# Fitting a nanobody to a strand and a charged helix of MutS

How can one binder satisfy exposed backbone groups, hydrophobic side chains and charges of both signs? This site on the bacterial DNA mismatch repair protein MutS presents all three, where a strand lies beside a helix.

Target sequence: MSDKRDTRDGSATHESAGDEPVQIPINGELDLHTFLPRETARVIDAYIDACLERDIRTVRIIHGKGTGALRETVHAHLRKHPCVESFRLGDETSGGWGATLARLKKV

Starting nanobody: QLQLVESGGGLVQAGGSLRLSCTASGSYNNMGWFRQGPGKEREFVAYIYRVSGGIYYADSVKGRFTISRDNAKNTLYLQMNSLKSEDTAVYYCAADRFSGDWITLVWGKGTRVTVSS

Co-folded model of the target and the binder:
Amino acid sequence: MSDKRDTRDGSATHESAGDEPVQIPINGELDLHTFLPRETARVIDAYIDACLERDIRTVRIIHGKGTGALRETVHAHLRKHPCVESFRLGDETSGGWGATLARLKKV
Amino acid sequence: QLQLVESGGGLVQAGGSLRLSCTASGSYNNMGWFRQGPGKEREFVAYIYRVSGGIYYADSVKGRFTISRDNAKNTLYLQMNSLKSEDTAVYYCAADRFSGDWITLVWGKGTRVTVSS
């Protein structure tokens, strides 16, 4: 269950933001809106590693539509990631423009 | 029990060096460092990823900081050289563990680094 205190865009982090472990299910879908923007690279890379280990080669990354800032951050990171073969914005069946579909290389 | 314990923080003059350590109580897939400066949000510093093999640094520390990992000791290191006043922060160890169908993201309690000018 995500802790909303750690996900506020651009807001100051409260001191009560815990050091409690955060769990993310490895099912091919990563929801980024619950994380701080500065944590995006860590979360994406951890998720890709977990998917590669489990031979999951398609990852749907949910970033929202918003101003597009998080989307562009995600796309910039995916573009340079050595294990990402390609990516595109979603369509109606894959989350629309609030999500990006990333195809991972065989490793 | 998933625990991360940082050490090695302290007071150092600008231009100096420090080496941070983070000892893990168990095995983790990925490990790295974040930091939080006075009045700022926690920010990425460096990370090591096992499966993808990547080592990544924030632009602000690239060339000055070196991250390394000793798996036999379950210990992560951050060698910080050419320290600047803007490197003053609490440095947090972070780790990711893959278990079953879950990724668990864990934080350490932090170690303080103060760089005096």

All structures and binding effects here are computed, and none comes from experiment. Numbering runs sequentially along each chain, without an antibody scheme. Every mutation is in the nanobody, and each variant is compared with the template, the best design so far.

## p.Ser52Lys

Ser52 hydrogen-bonds to target Asp49. What does lysine do in its place?

Predicted binding is stronger, and this variant becomes the template. Lys52 keeps a backbone hydrogen bond to target Asp49, forms a salt bridge with Asp45 and rests against His81, Pro82 and Cys83. Pairing with the helix's negative charge probably helps.

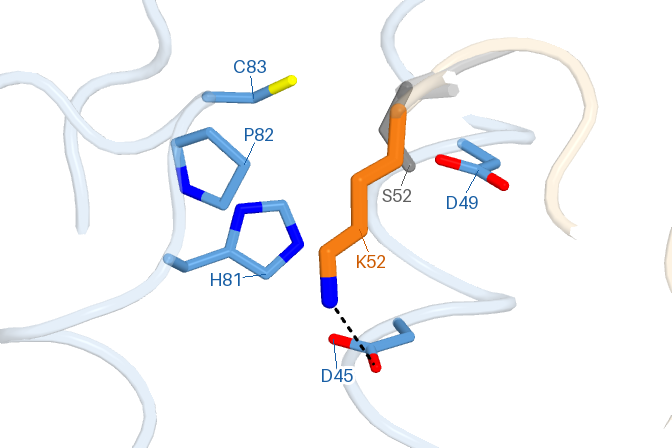
Close-up of p.Ser52Lys, with the old side chain gray, the new one orange, and target Asp45, Asp49, His81, Pro82 and Cys83 blue. Dashes in these pictures mark polar contacts in a single prediction; the description keeps to bonds found in a majority of the models.

## p.Asp96Asn

Asp96 forms a salt bridge with target Arg42 and touches Ala46. How does a neutral amide compare?

The variant is a far poorer predicted binder and cannot be placed reliably on MutS. Since asparagine is nearly the same shape, the missing charge is the likely cause.

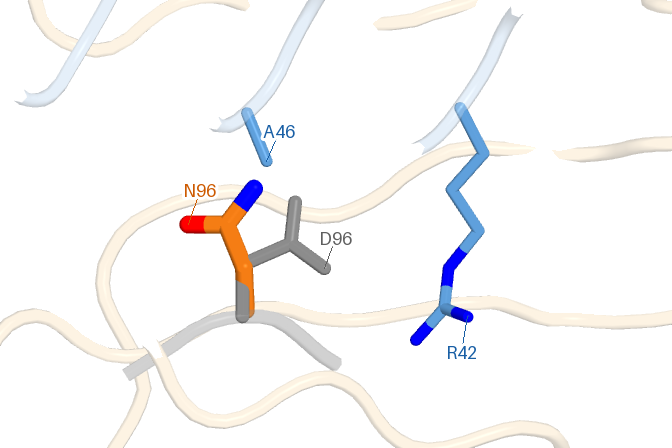
p.Asp96Asn beside target Arg42 and Ala46.

## p.Val51Ile + p.Lys52Asn

Val51 lies against target Asp49 and Leu52, while Lys52 pairs with target Asp45. What follows from isoleucine and asparagine here?

The modelled interface deteriorates. Ile51 touches only target Asp49, and Asn52 finds no lasting partner. Losing the salt bridge plausibly matters, though the two mutations cannot be separated.

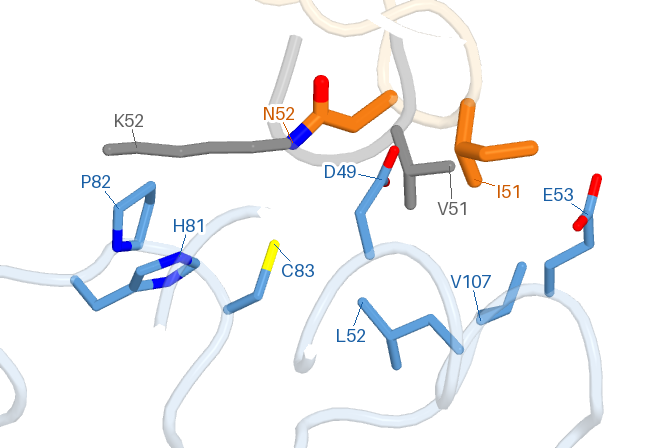
p.Val51Ile + p.Lys52Asn near target Asp49, Leu52, Glu53 and His81.

## p.Arg50Ser + p.Asp101Gly

Arg50 only grazes target Asp49 and Glu53. Binder Asp101 bonds backbone to backbone with target Ile26 and forms a salt bridge with Arg54. What if both charges go?

Predicted binding is stronger, so both mutations join the template. Ser50 makes no steady contact, while Gly101 retains the backbone bond. The salt bridge appears dispensable, but the contacts do not explain the gain.

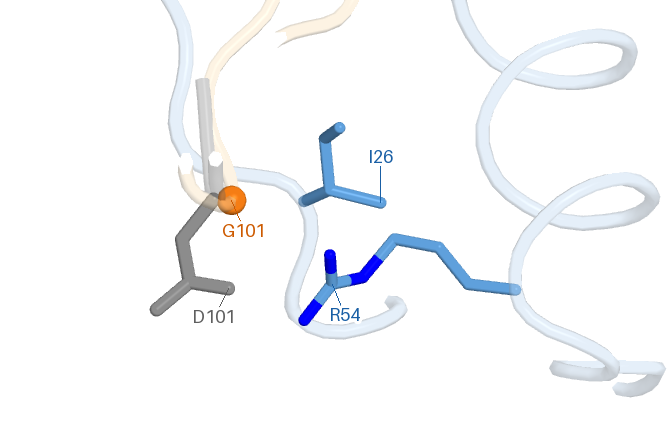
p.Asp101Gly with target Ile26 and Arg54.

## p.Tyr49Leu

Tyr49 leans on target Asp45 and hydrogen-bonds to it. How does leucine fare?

This mutation is predicted to weaken binding greatly, leaving no dependable model of the complex. Leucine lacks both the ring and the hydroxyl that probably suit this polar surface.

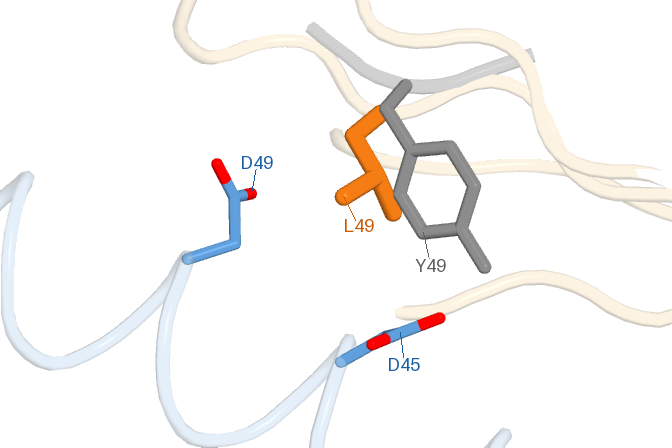
p.Tyr49Leu facing target Asp45 and Asp49.

## p.Ile103Phe

Ile103 pairs with the backbone of target Ile24 and nestles among Ile26, Ala46, Tyr47 and Ala50. What does an aromatic ring do here?

Predicted binding is much weaker, and the nanobody's placement becomes uncertain. The hydrophobic space between strand and helix may be too tight for phenylalanine.

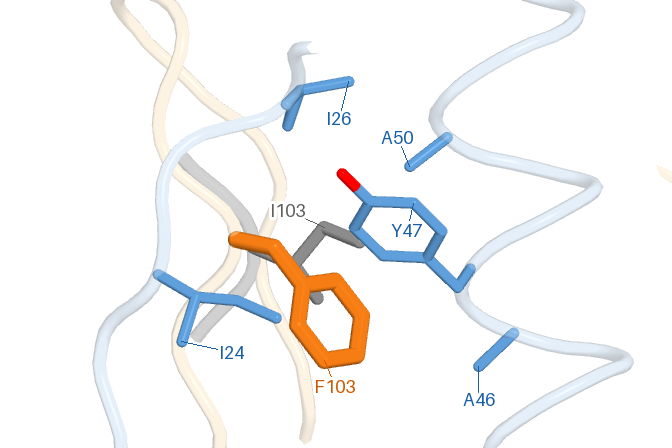
p.Ile103Phe among target Ile24, Ile26, Ala46, Tyr47 and Ala50.

## p.Ile103Leu

Ile103 fills that same space beside target Ile26 and Tyr47. What about its isomer, leucine?

The modelled interface improves, and Leu103 is carried forward. It keeps the backbone bond and trades side-chain contact with target Ala50 for Ile24. Branching one carbon farther out probably fits the same volume more comfortably.

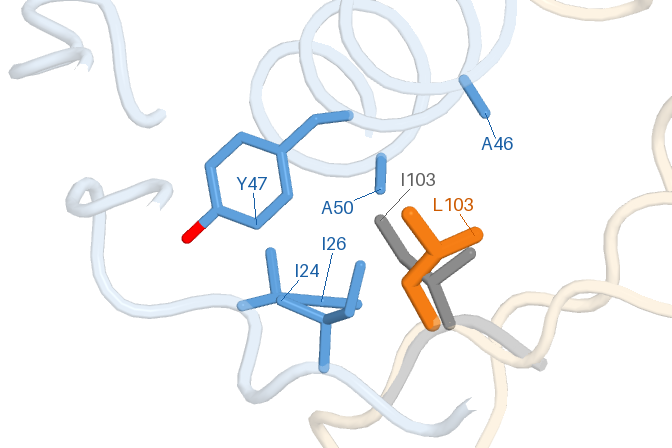
p.Ile103Leu among target Ile24, Ile26, Ala46, Tyr47 and Ala50.

## p.Leu105Trp

Leu105 bonds to the backbone of target Val22 and touches Phe35 and Arg42. What happens with tryptophan?

A far poorer predicted binder results. Trp105 keeps the backbone bond and meets target Arg42 and Val43, but the nanobody shifts and its Tyr47 loses a hydrogen bond to target Arg42. The double ring seems too bulky.

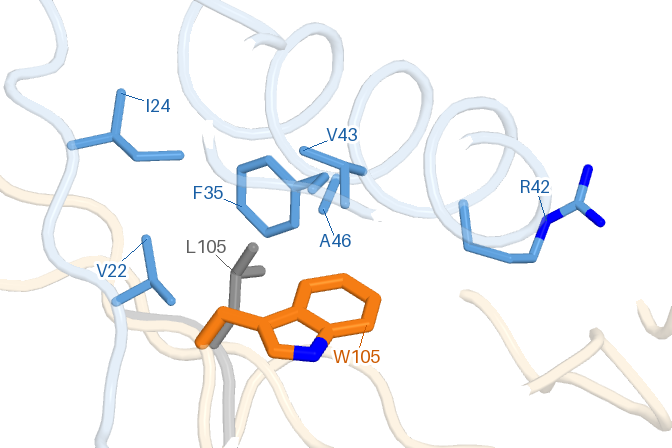
p.Leu105Trp with target Val22, Phe35, Arg42 and Val43.

## p.Trp102Ser + p.Leu103Thr

Trp102 covers target Gln23, Ile24 and Pro25, and binder Leu103 sits between strand and helix. How do two small polar residues compare?

The modelled interface deteriorates sharply, with no trustworthy arrangement of the chains. Lost hydrophobic packing is a likely reason, though either mutation could be responsible.

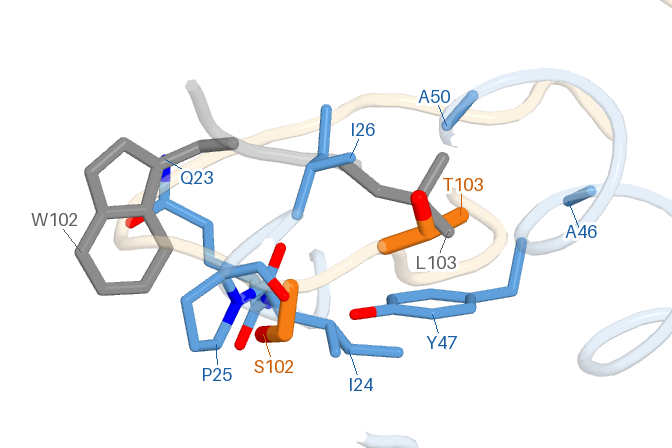
p.Trp102Ser + p.Leu103Thr laid onto the template's pose, with target Gln23, Ile24, Pro25, Ile26 and Tyr47.

## p.Ala95Gln

Ala95 makes a backbone hydrogen bond to target Arg42. Does a longer side chain matter?

Predicted binding is essentially unchanged, and the template keeps alanine. Gln95 makes the same bond, which presumably depends little on the side chain.

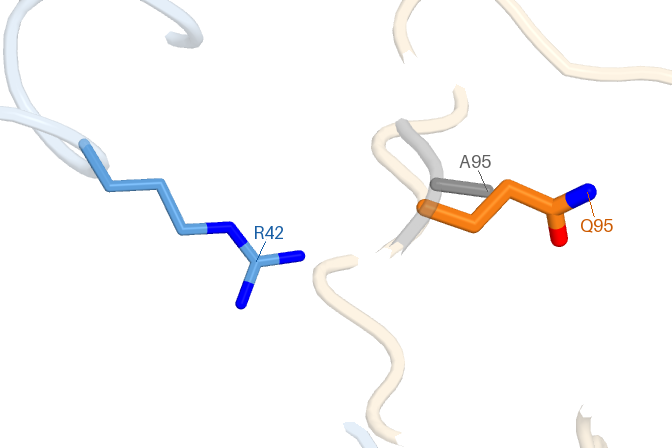
p.Ala95Gln next to target Arg42.

## p.Leu105Phe

The Leu105 side chain meets target Phe35 and Arg42. What does phenylalanine bring?

It is predicted to weaken binding. Phe105 additionally reaches target Ile24, Val43 and Ala46, yet binder Val51 and Tyr92 lose contacts elsewhere. Accommodating the ring may disturb the wider fit.

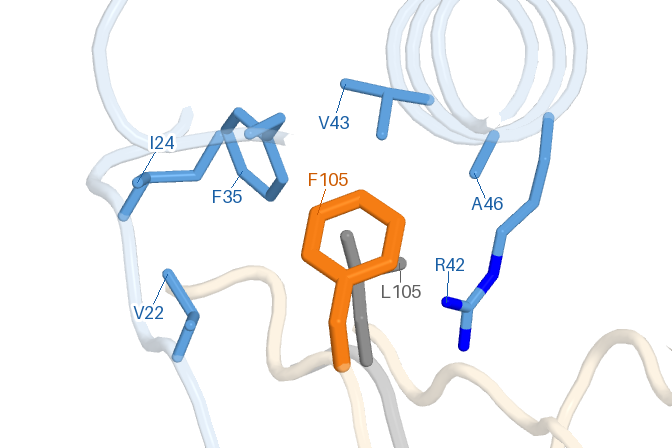
p.Leu105Phe amid target Ile24, Phe35, Arg42, Val43 and Ala46.

## p.Tyr47Ser + p.Leu105Ile

Binder Tyr47 hydrogen-bonds to target Arg42, which Leu105 also touches. What is the effect of serine and isoleucine?

Predicted binding is far weaker. Ser47 has no stable partner, and Ile105 retains only the backbone bond to target Val22. Removing two contacts with target Arg42 may explain this, but neither mutation is tested alone.

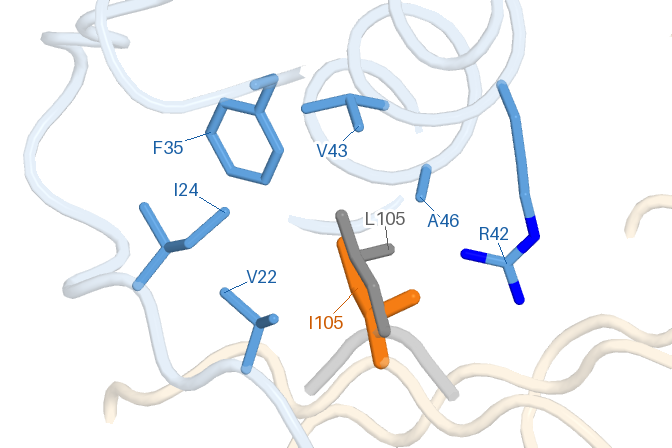
p.Leu105Ile with target Val22, Phe35 and Arg42.

## p.Tyr49Ala

Tyr49 holds target Asp45 through packing and a hydrogen bond. What if it becomes alanine?

The modelled interface deteriorates greatly. Ala49 makes no steady contact, and the nanobody shifts. Together with the leucine result, this suggests that tyrosine helps position the binder on the helix.

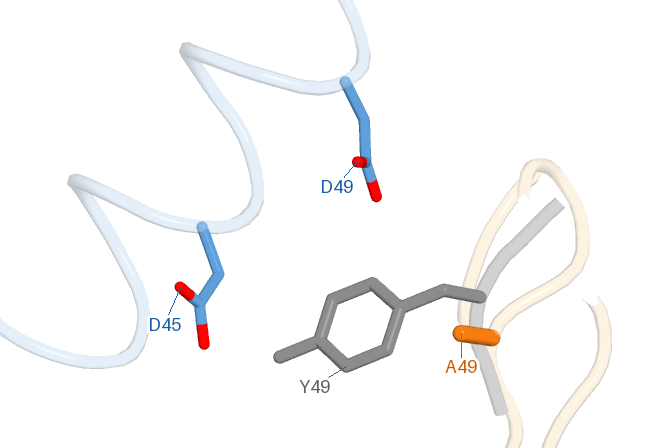
p.Tyr49Ala opposite target Asp45 and Asp49.

## p.Val51Trp

Val51 touches target Asp49 and Leu52, with a backbone hydrogen bond to the former. How does tryptophan perform?

The variant is a poorer predicted binder. Trp51 touches both residues and hydrogen-bonds to target Asp49, but binder Tyr49 loses its hold on target Asp45. The added bulk may unsettle that neighbour.

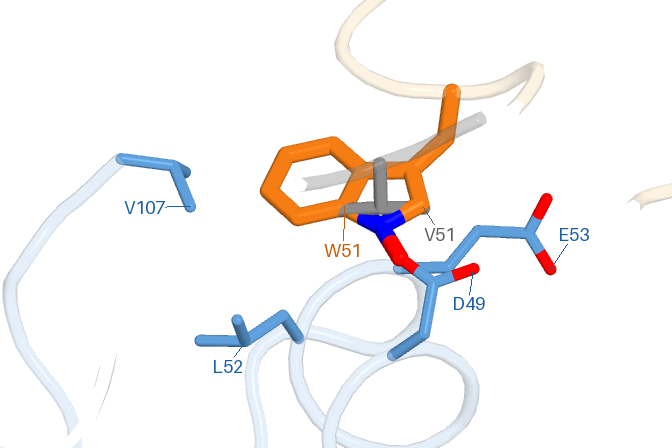
p.Val51Trp near target Asp49, Leu52 and Glu53.

## p.Lys52Asp + p.Gly101Ala

Lys52 engages target Asp45 and Asp49, while Gly101 bonds to the backbone of target Ile26. What do aspartate and alanine change?

Together they are predicted to weaken binding severely. Ala101 preserves its backbone bond, whereas Asp52 disengages. Repulsion from the acidic helix is plausible, although alanine may contribute too.

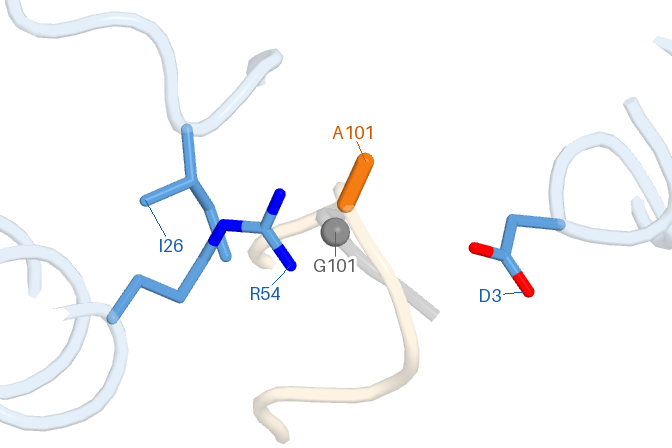
p.Gly101Ala with target Asp3, Ile26 and Arg54, the template laid onto the variant's pose.

## p.Phe98Val

Phe98 spans target Asp49, Ala50 and Glu53. How does valine compare?

Predicted binding is weaker. Of those three, Val98 reaches only Ala50, suggesting that the broad ring is useful for covering the helix.

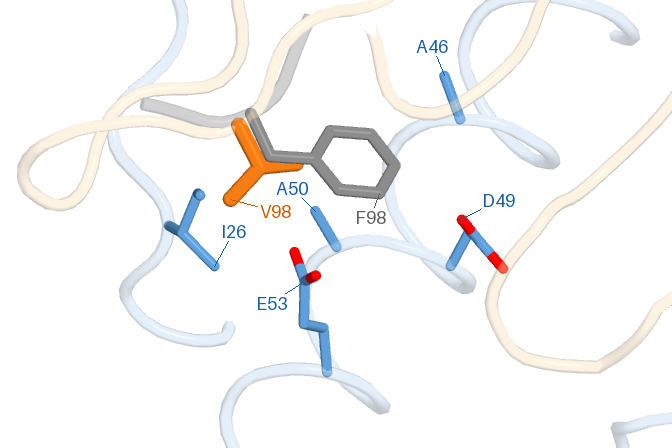
p.Phe98Val against target Asp49, Ala50 and Glu53.

## p.Asn29Asp

Asn29 just brushes target Glu53. What does aspartate do at this edge?

The modelled interface deteriorates. Asp29 puts a negative charge close to that glutamate, so repulsion is the likely cost, even at a peripheral position.

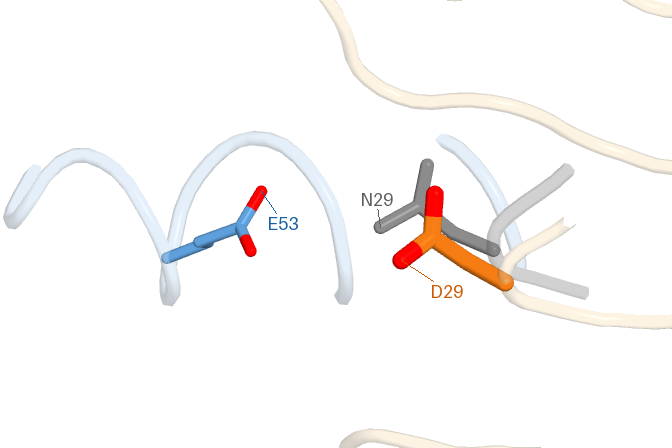
p.Asn29Asp beside target Glu53.

## p.Leu103Ser + p.Thr104Leu

Leu103 contacts target Ile24, Ile26, Ala46 and Tyr47, and binder Thr104 hydrogen-bonds to target Gln23. What if the hydrophobic and polar positions trade places?

The result is a much poorer predicted binder with no reliable docking geometry. Serine probably underfills the hydrophobic space, and leucine's side chain cannot hydrogen-bond. Their separate effects are unknown.

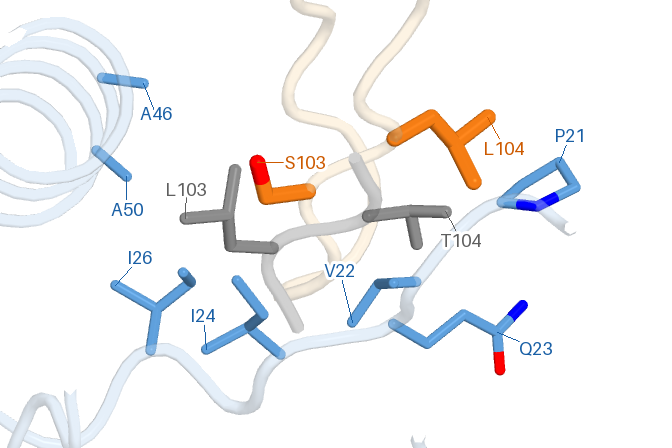
p.Leu103Ser + p.Thr104Leu along target Gln23, Ile24, Ile26 and Ala46.

## p.Val51Lys

Val51 rests on target Asp49 and Leu52. How does a positive charge fare here?

Lysine is predicted to weaken binding. It stays against target Asp49 and exchanges Leu52 for Glu53 without forming a salt bridge. Compact valine seems to fit this spot better.

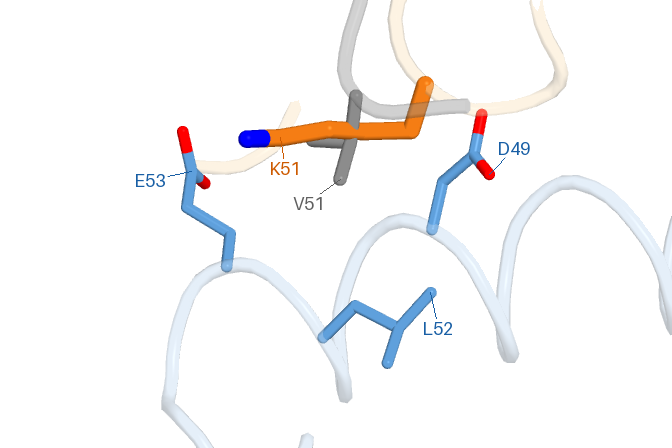
p.Val51Lys with target Asp49, Leu52 and Glu53.

## p.Arg50Ser + p.Ser52Lys + p.Asp101Gly + p.Ile103Leu

The best design overall carries these four mutations and is a far better predicted binder than the starting nanobody, with a confidently modelled interface.

Final sequence: QLQLVESGGGLVQAGGSLRLSCTASGSYNNMGWFRQGPGKEREFVAYIYSVKGGIYYADSVKGRFTISRDNAKNTLYLQMNSLKSEDTAVYYCAADRFSGGWLTLVWGKGTRVTVSS

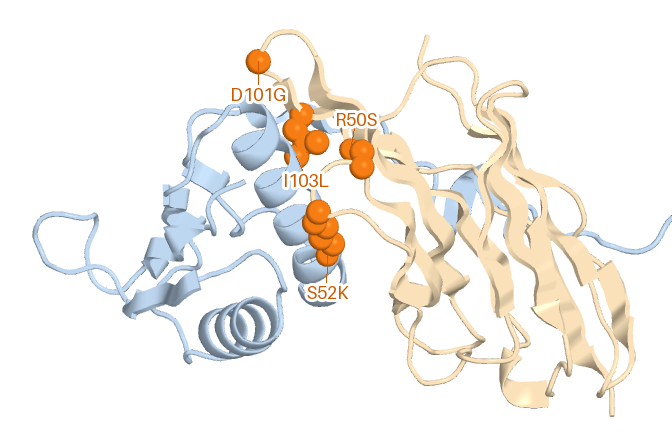
The whole final complex, with MutS pale blue, the nanobody pale orange and side chains that differ from the start as orange spheres.

Along the target strand, the predictions favor backbone pairing of binder positions 101, 103 and 105 with target Ile26, Ile24 and Val22, with binder Trp102 and Thr104 lying alongside. Leucine is the preferred side chain among those tried at both 103 and 105.

On the helix, they favor surrounding target Arg42 with a negative charge at binder position 96 and a hydrogen bond from binder Tyr47. The acidic stretch around target Asp45 and Asp49 suits a binder with tyrosine at 49, compact valine at 51, positive lysine at 52 and a broad ring at 98. Binder position 95 tolerates glutamine, and the charges at 50 and 101 can be removed together.

The predictions argue against aromatic bulk at binder positions 51, 103 and 105, against neutralizing Asp96 or shrinking Tyr49, and against placing negative charges near the target's acidic residues. Small polar residues at 102 and 103 also look unfavorable, although that evidence comes only from paired mutations.